# Interface replacements in a nanobody designed against a YcfA-like protein

Target, a bacterial YcfA-like protein: MSKWGKLITRICNLSKDLRFDELRKVLESCGYEMNAPRSGSSHYTFRKQGCAPITIPKHEPIKKVYVEMVRQIVESEAENDEDAE

Starting nanobody, numbered sequentially along its chain: EVQLVESGGRLVRTGGSLRLSCAASGSISSFFEVGWFRQAPGKEREVVALIQIGPGYEWHADFVKGRFTISRDNAKNTVYLQMNSLKPEDTAVYYCAAETEYSPPYYWGQGTQVTVSS

Backbone model:
């Protein structure tokens, strides 16, 4: 299994050891662009045209709910690809 | 210093609907996110839905998919949870919680009891 496939699997399984940069890579692969936070903030906003922006705090360990948010995005993208056939 | 007060919990029948309210004593625009959590007796507290105040992102847990909707009214300083197609397993104390961008812990309300009878 590729490094990418292993990362997606860890997200779908809600692994407790996921890092902020790993979630960032997955969101970017889904077409989101990261924006820098305001000065003094650790909260990074990810934006994609046609989608609501999502903000993820860069605090490790990453709270489970943010992994769940990314998982829902990943699963939604996979479902849409299948339906597009 | 912000206080959160939940209201709207009551007894409803299976298939029924209910709207919970979470009123903030301060401005909700100062929060990064506000959400609904629930805890049934003997179970761990679990997140039900969240709304990120700045971007407006709304998130719902899979187990409430299509049945519950989080929303807000900035003018009333209030966050809502619309609960439809209620099931007995939705029986729990529902809590409102909020987090600021610069401060670590959630502020928690006192909870409101939702009971769904068969």
């Amino acid at each position: 299994m590729s490094k990418w496939g292993k990362l997606i699997t860890r997200i779908c399984n809600l692994s407790k050891d996921l890092r902020f940069d790993e979630l960032r890579k997955v969101l970017e692969s889904c077409g989101y662009e990261m924006n820098a936070p305001r000065s003094g903030s650790s909260h990074y906003t990810f934006r994609k045209q046609g989608c609501a922006p999502i903000t993820i705090p860069k605090h490790e360990p990453i709270k489970k709910v943010y992994v769940e948010m990314v998982r829902q995005i990943v699963e939604s993208e996979a479902e849409n690809d299948e339906d597009a056939e | 210093e912000v206080q959160l007060v939940e209201s709207g919990g009551r007894l409803v029948r299976t298939g029924g609907s209910l709207r919970l309210s979470c009123a903030a004593s301060g401005s909700i625009s100062s929060f990064f996110e506000v959400g609904w959590f629930r805890q049934a007796p003997g179970k761990e507290r679990e997140v039900v839905a969240l709304i990120q105040i700045g971007p407006g992102y709304e998130w719902h847990a899979d187990f409430v998919k299509g049945r519950f909707t989080i929303s807000r009214d900035n003018a009333k300083n209030t966050v809502y949870l619309q609960m439809n197609s209620l099931k007995p397993e939705d029986t729990a104390v529902y809590y409102c919680a909020a987090e600021t961008e610069y401060s670590p812990p959630y502020y928690w309300g006192q909870g409101t009891q939702v009971t769904v009878s068969s």

None of these binders was made or assayed; structures and binding effects alike are computed predictions.

## CDR2 at the target's strand and helix

Round 1 made the replacement P55T in CDR2, where the binder's proline rested against target P53. The mutant showed enhanced predicted binding and became the parent, the design on which further replacements were built. Threonine kept the packing and added a hydrogen bond to the P53 backbone. That bond, which proline cannot donate, probably accounted for the gain.

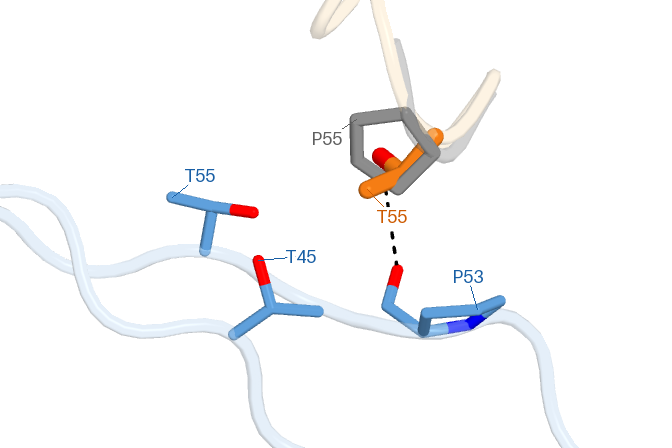
P55T near target T45, P53 and T55, with the old side chain in gray, the new one in orange and target residues in blue. In every panel, a dashed line is a polar contact in that particular model; the text follows the consensus of the predictions, so the two can differ.

Round 2 examined W59K. This CDR2 tryptophan lay across V65, E68, M69 and Q72 of the target helix and hydrogen-bonded to Q72. The prediction was greatly reduced binding, and the parent was kept. The variant could not be placed reliably on the target, suggesting that a flexible, charged chain was a poor substitute for a broad ring.

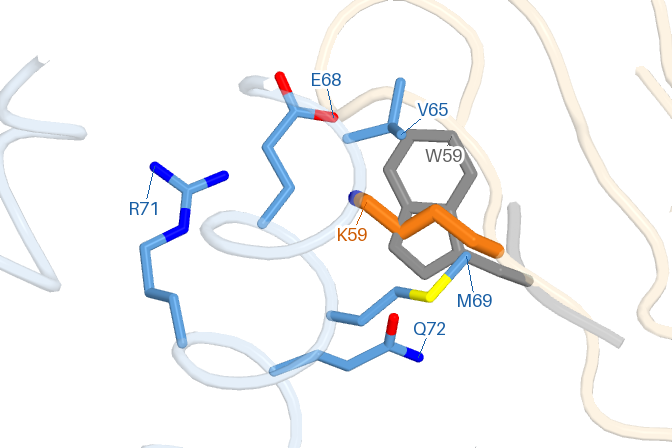
W59K beside target V65, E68, M69, R71 and Q72.

Round 3 combined F31L/W59Y, changing the same tryptophan and a CDR1 residue with no persistent target contact. The modelled interaction gained strength over the parent, and both replacements were carried forward. Tyrosine covered the same helix residues but hydrogen-bonded to E68, while L31 remained unengaged. Binder E99 gained a hydrogen bond to target H43, and binder P104 engaged target H59 and K63. Tyrosine was the likelier contributor, although neither replacement was isolated.

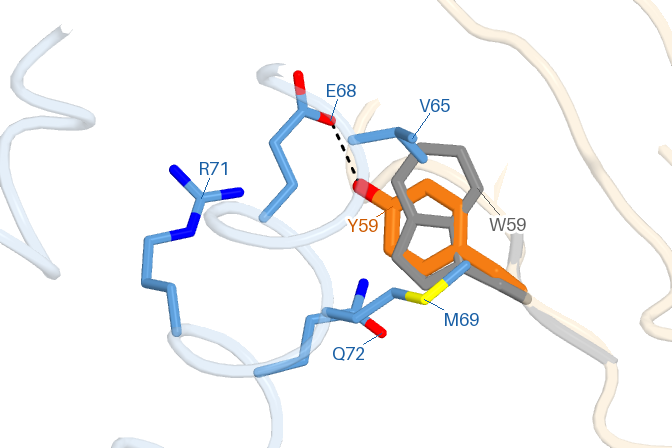
W59Y beside target V65, E68, M69, R71 and Q72.

Round 4 introduced F32H/Y59R. In CDR1, F32 touched target H43, T55, P57 and Y66, while Y59 covered the helix. For predicted binding, the pair was highly detrimental, and no dependable bound arrangement emerged. More polar side chains may have disrupted either packing site, or both.

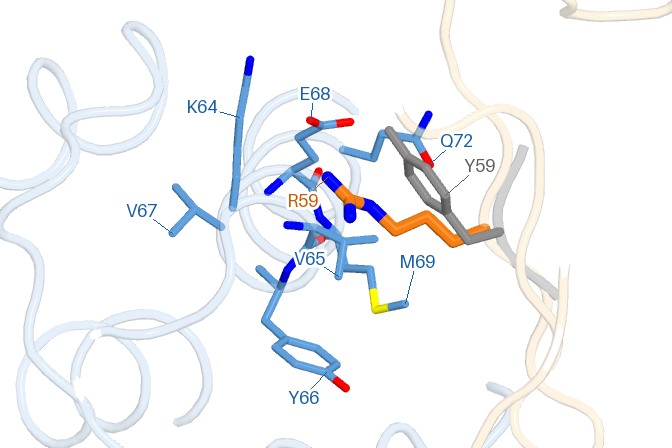
Y59R, laid onto the parent's pose, near target V65, E68, M69 and Q72.

## CDR2 strand contacts and CDR3 at the target's loops

Round 5 tested T55V/P104Q. Binder T55 bonded to the target P53 backbone, and P104 in CDR3 touched target H59 and bonded through its own backbone to K63. The computed effect was roughly neutral, so the parent stayed. Valine kept only the packing on P53, whereas glutamine added a hydrogen bond to H59. The links from binder E99 to target H43 and from binder E101 to target R38 disappeared. Gains and losses may have offset each other.

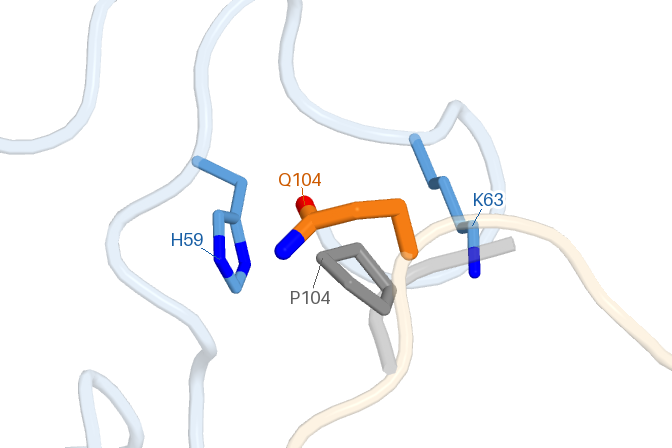
P104Q beside target H59 and K63.

Round 6 made L50F/Q52L in CDR2. L50 contacted target V65, and Q52 lay against target T55, hydrogen-bonding to its backbone. The mutant had diminished predicted binding. Phenylalanine still met V65, but leucine packed against I54 without the backbone bond, and binder F32, E33 and Y59 each lost some packing. The missing bond or crowding by the larger ring could have been responsible.

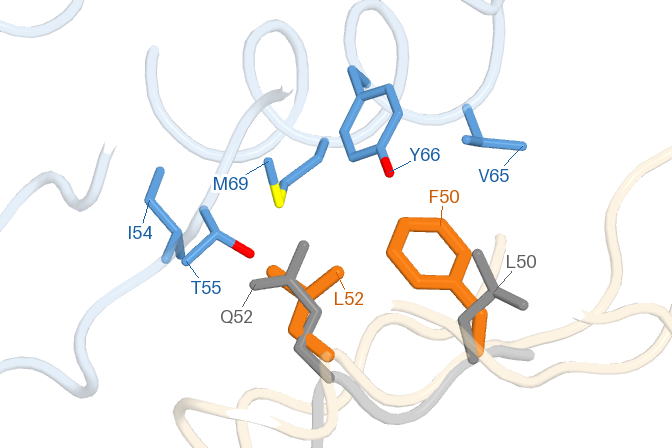
L50F/Q52L among target I54, T55, V65, Y66 and M69.

Round 7 looked at E101Y/P105D in CDR3. E101 formed a salt bridge with target R38 and hydrogen bonds with S41 and H43, while P105 only grazed K63. The prediction was enhanced binding, and this variant became the parent. Y101 rested on H43, D105 had no lasting contact, and binder Y57 gained packing against target P53. However, the polar bonds of E101 were gone, as were contacts of binder Y102 with target G40 and S41. The contacts did not readily explain the improvement.

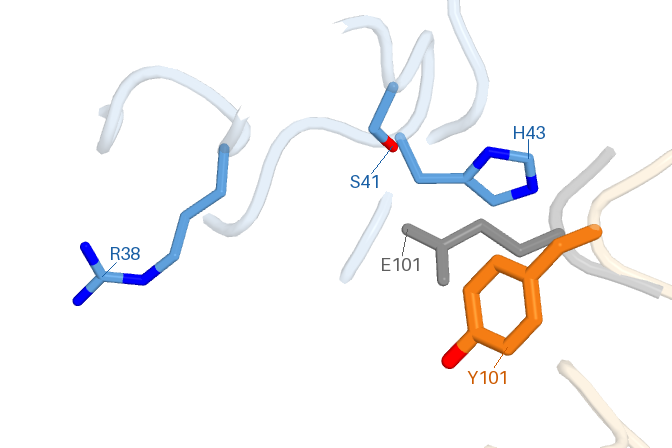
E101Y beside target R38, S41 and H43.

## The helix face and neighbouring K63

Round 8 paired Y59K/E99I, replacing the tyrosine on the helix and a CDR3 glutamate that formed a salt bridge with target K63 and a hydrogen bond with Y66. The modelled interaction lost much of its strength against the parent, and the binder's placement was uncertain. This echoed the earlier lysine at position 59, although removing the acid may also have contributed.

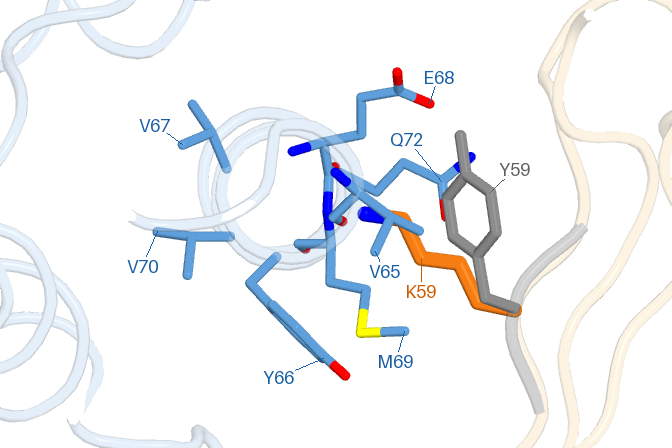
Y59K, laid onto the parent's pose, near target V65, E68, M69 and Q72.

Round 9 introduced T55I/Y59V at binder residues that hydrogen-bonded to target P53 and E68, respectively. For computed binding, the combination was strongly detrimental. Isoleucine touched P53 and I54 without the backbone bond, valine reached only M69, and binder D62 lost its bond to target Q72. Valine was probably too small to span the helix face, but its effect could not be separated from that of isoleucine.

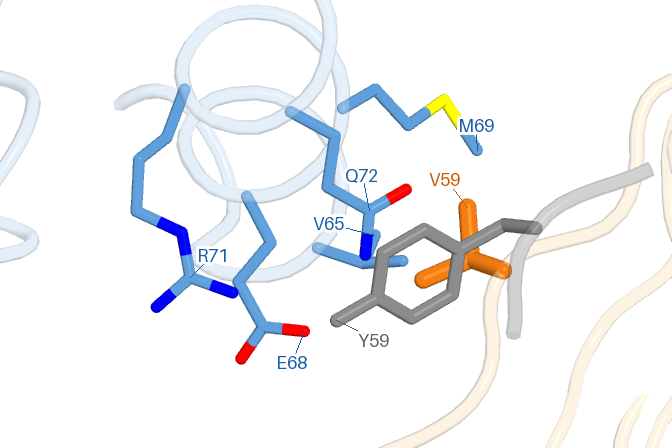
Y59V beside target V65, E68, M69, R71 and Q72.

Round 10 made the single replacement L50V, shortening a side chain that contacted target V65. The predicted effect was about neutral, and leucine was retained. Valine contacted M69 instead, binder Y59 lost its contact with V65, and P104 gained one with target H59. The position appeared to tolerate a smaller aliphatic residue through local repacking.

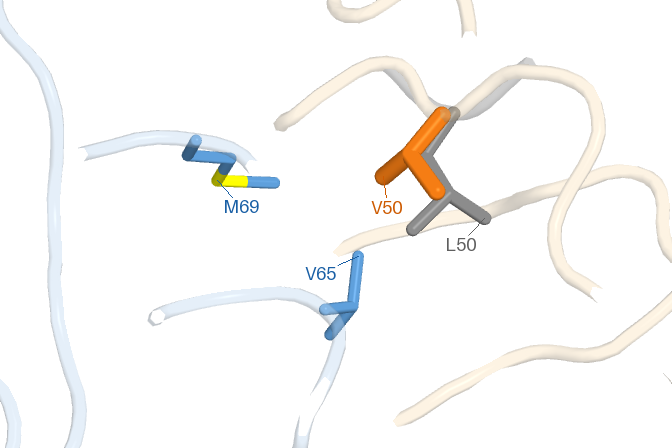
L50V beside target V65 and M69.

Round 11 tested Y57F/E99D. In CDR2, Y57 lay against target P53, I54 and M69, while E99 engaged K63 and Y66. Predicted binding was essentially preserved in the mutant, which was not adopted. Phenylalanine reproduced the packing, and aspartate kept the salt bridge but lost the Y66 bond. The ring and the negative charge thus seemed more important than the hydroxyl or the length of the acid.

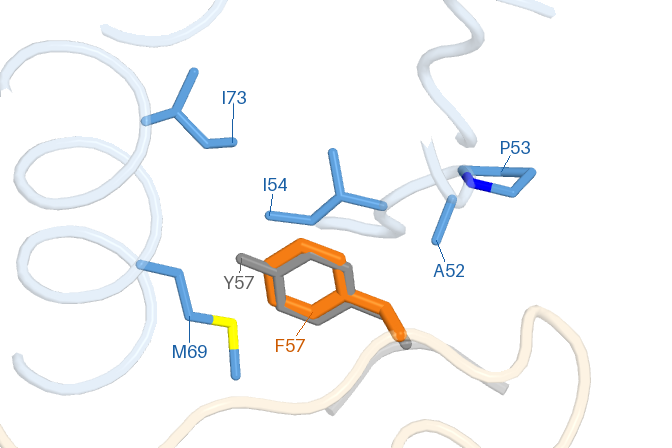
Y57F among target A52, P53, I54, M69 and I73.

Round 12 examined E33P/Y59W. In CDR1, E33 touched and hydrogen-bonded to target Y66, while Y59 sat on the helix and bonded to E68. The calculation indicated sharply reduced binding. Tryptophan resumed its original contacts, but proline scarcely reached Y66, and binder Y57 lost contact with target P53. Because earlier designs had accommodated tryptophan, suspicion fell on proline, which may have distorted the backbone beside F32.

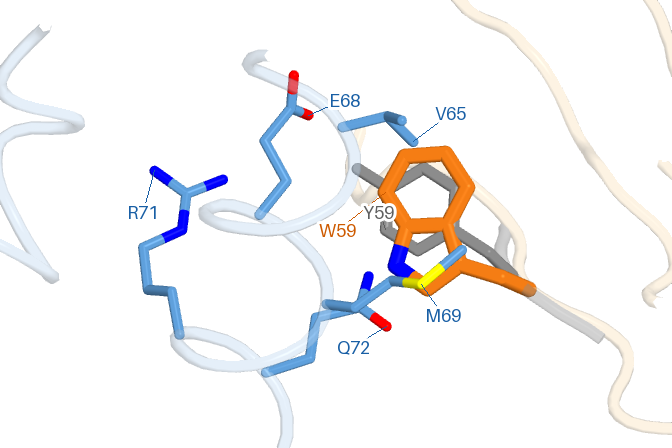
Y59W beside target V65, E68, M69, R71 and Q72.

## The strand edge and the surface around H43 and Y66

Round 13 combined Q52W/T55S, altering the binder residues that bonded to the backbone of target T55 and P53, respectively. The predicted interaction was far weaker than the parent's, and no trustworthy complex was obtained. Serine retains a hydroxyl, so the bulky tryptophan was the more plausible cause, though it was not tried alone.

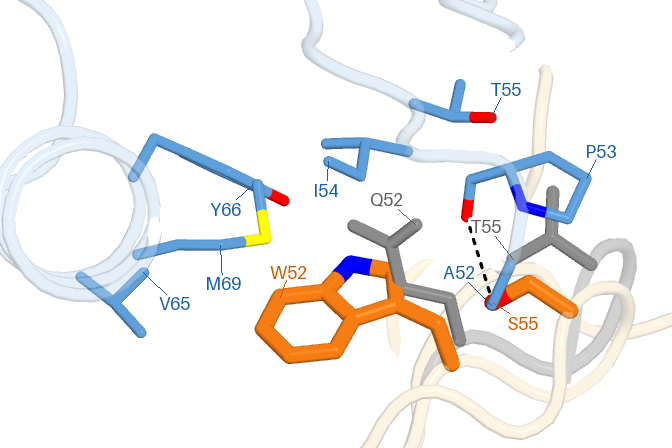
Q52W/T55S near target P53, I54, T55, Y66 and M69.

Round 14 made E33A, trimming the glutamate that bonded to target Y66. For expected binding, the replacement was close to neutral, and the parent was unchanged. Alanine made no consistent contact, and binder E99 now lay against target K63 without a salt bridge. The E33 side chain appeared dispensable, supporting the idea that proline had done more than remove a contact.

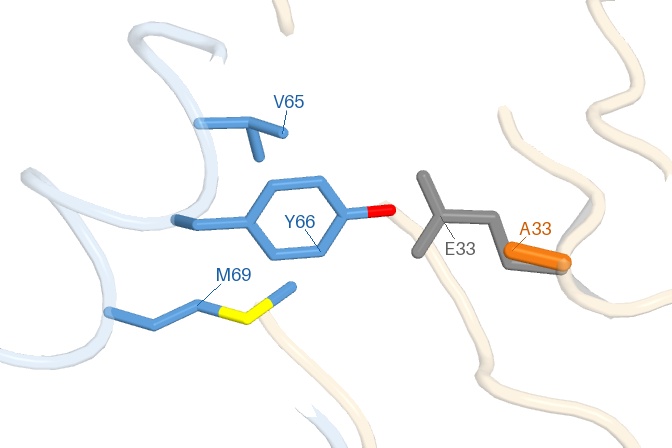
E33A near target V65, Y66 and M69.

Round 15 introduced T100R at a CDR3 residue that only brushed target H43. The computed effect was unfavorable for binding. Arginine was equally peripheral, while binder Y101 gained a backbone hydrogen bond to H43 and P104 met target H59. These contacts did not account for the decline; added positive charge near a basic target surface was one possible cause.

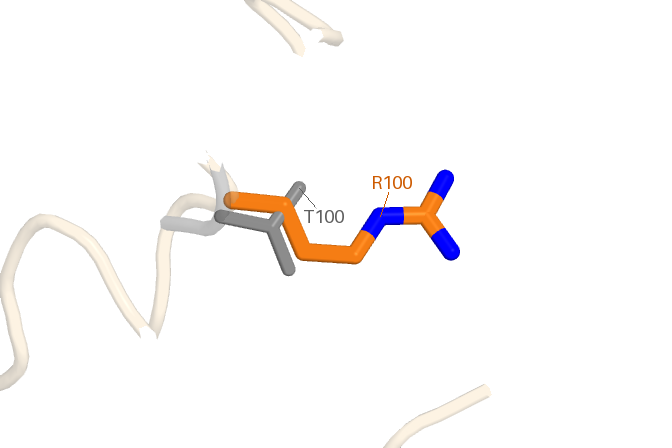
T100R, with no target residue close enough to be drawn.

Round 16 tested Q52I, replacing the glutamine bonded to the backbone of target T55. The mutant's modelled binding was diminished. Isoleucine packed against target I54, T55 and M69 but could not make the bond. Together with the leucine variant, this suggested that extra hydrophobic contact did not compensate for leaving the strand's backbone without a polar partner.

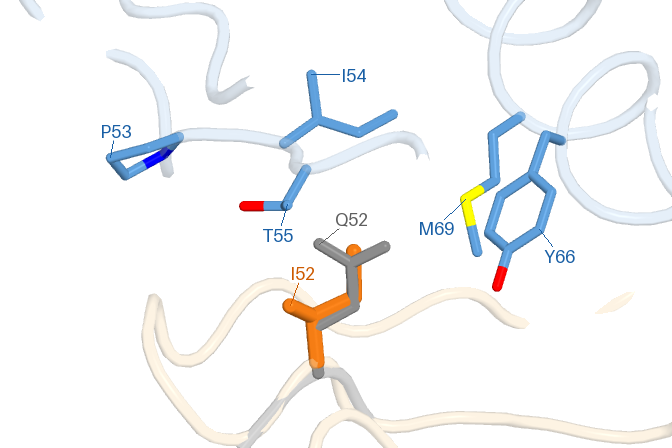
Q52I among target P53, I54, T55, Y66 and M69.

## The binder's aromatic contacts and target K63

Round 17 looked at F32K/Y59G, removing the ring that touched target H43, T55, P57 and Y66 along with the ring on the helix. Binding was predicted to fall steeply, and the binder found no well-defined position. Lost aromatic packing was the likely reason, with the share of each site unresolved.

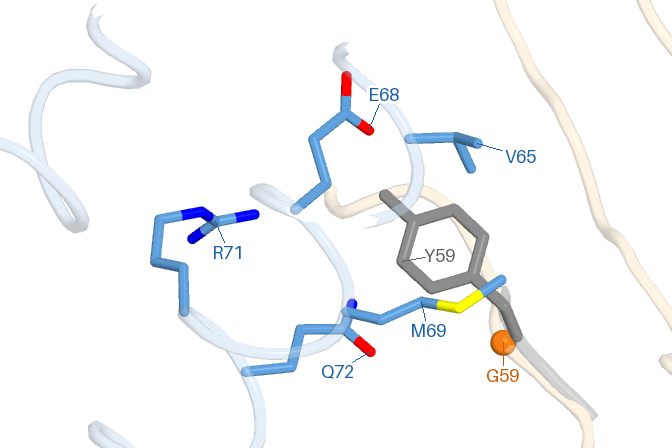
Y59G, laid onto the parent's pose, near target V65, E68, M69, R71 and Q72.

Round 18 made Y57K/E99Y. Y57 rested on target P53, I54 and M69, and E99 bonded to K63 and Y66. The computed interaction lost a great deal of strength against the parent. Lysine only skimmed target A52 and P53, while tyrosine packed against K63 and Y66 without the polar bonds. Binder D105 took over the K63 salt bridge, and F32 lost contact with Y66. Vacating the hydrophobic patch under position 57 probably contributed, as may the added bulk at 99.

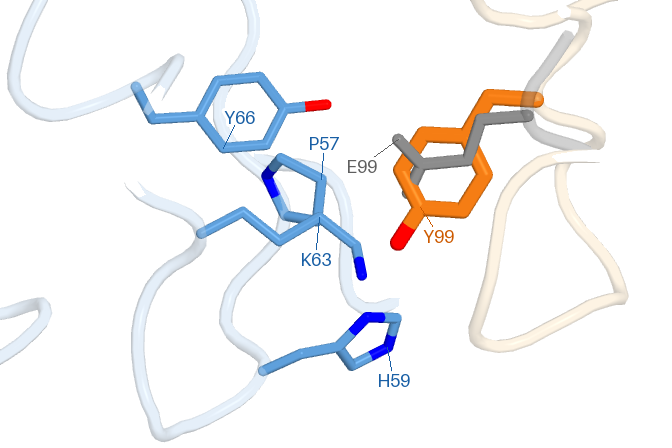
E99Y among target P57, H59, K63 and Y66.

## The interface as a whole

The best design was the parent established in round 7, carrying F31L/P55T/W59Y/E101Y/P105D. It was predicted to bind far better than the starting nanobody, and its interface was modelled with confidence.

Final sequence: EVQLVESGGRLVRTGGSLRLSCAASGSISSLFEVGWFRQAPGKEREVVALIQIGTGYEYHADFVKGRFTISRDNAKNTVYLQMNSLKPEDTAVYYCAAETYYSPDYYWGQGTQVTVSS

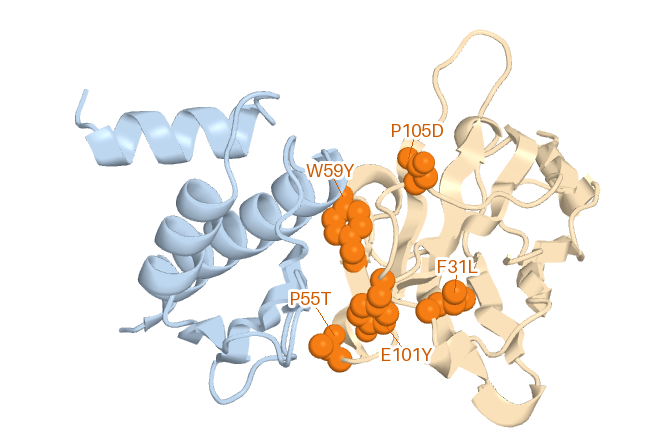
The final complex, with the target in pale blue, the binder in pale orange and side chains that differ from the start as orange spheres.

The predictions favored aromatic residues over the target's hydrophobic surfaces. Binder position 59 called for a broad ring across V65, E68, M69 and Q72, with tyrosine in the best design. Position 57 accepted tyrosine or phenylalanine over P53, I54 and M69. Phenylalanine at 32 also appeared important, although it was only ever replaced together with Y59.

Along the target strand, the models favored side chains able to bond to the backbone: glutamine at binder position 52 and, less strictly, threonine at 55. Either acid suited position 99 opposite target K63, though one variant lost that salt bridge at no evident cost. Alanine at 33 and valine at 50 were tolerated, and Y101 with D105 was favored as a pair.

The predictions argued against lysine at 59, aliphatic residues at 52 and arginine at 100. On the weaker evidence of paired replacements, they also disfavored arginine or small residues at 59, histidine or lysine at 32, lysine at 57, tryptophan at 52, hydrophobic residues at 99 and proline at 33.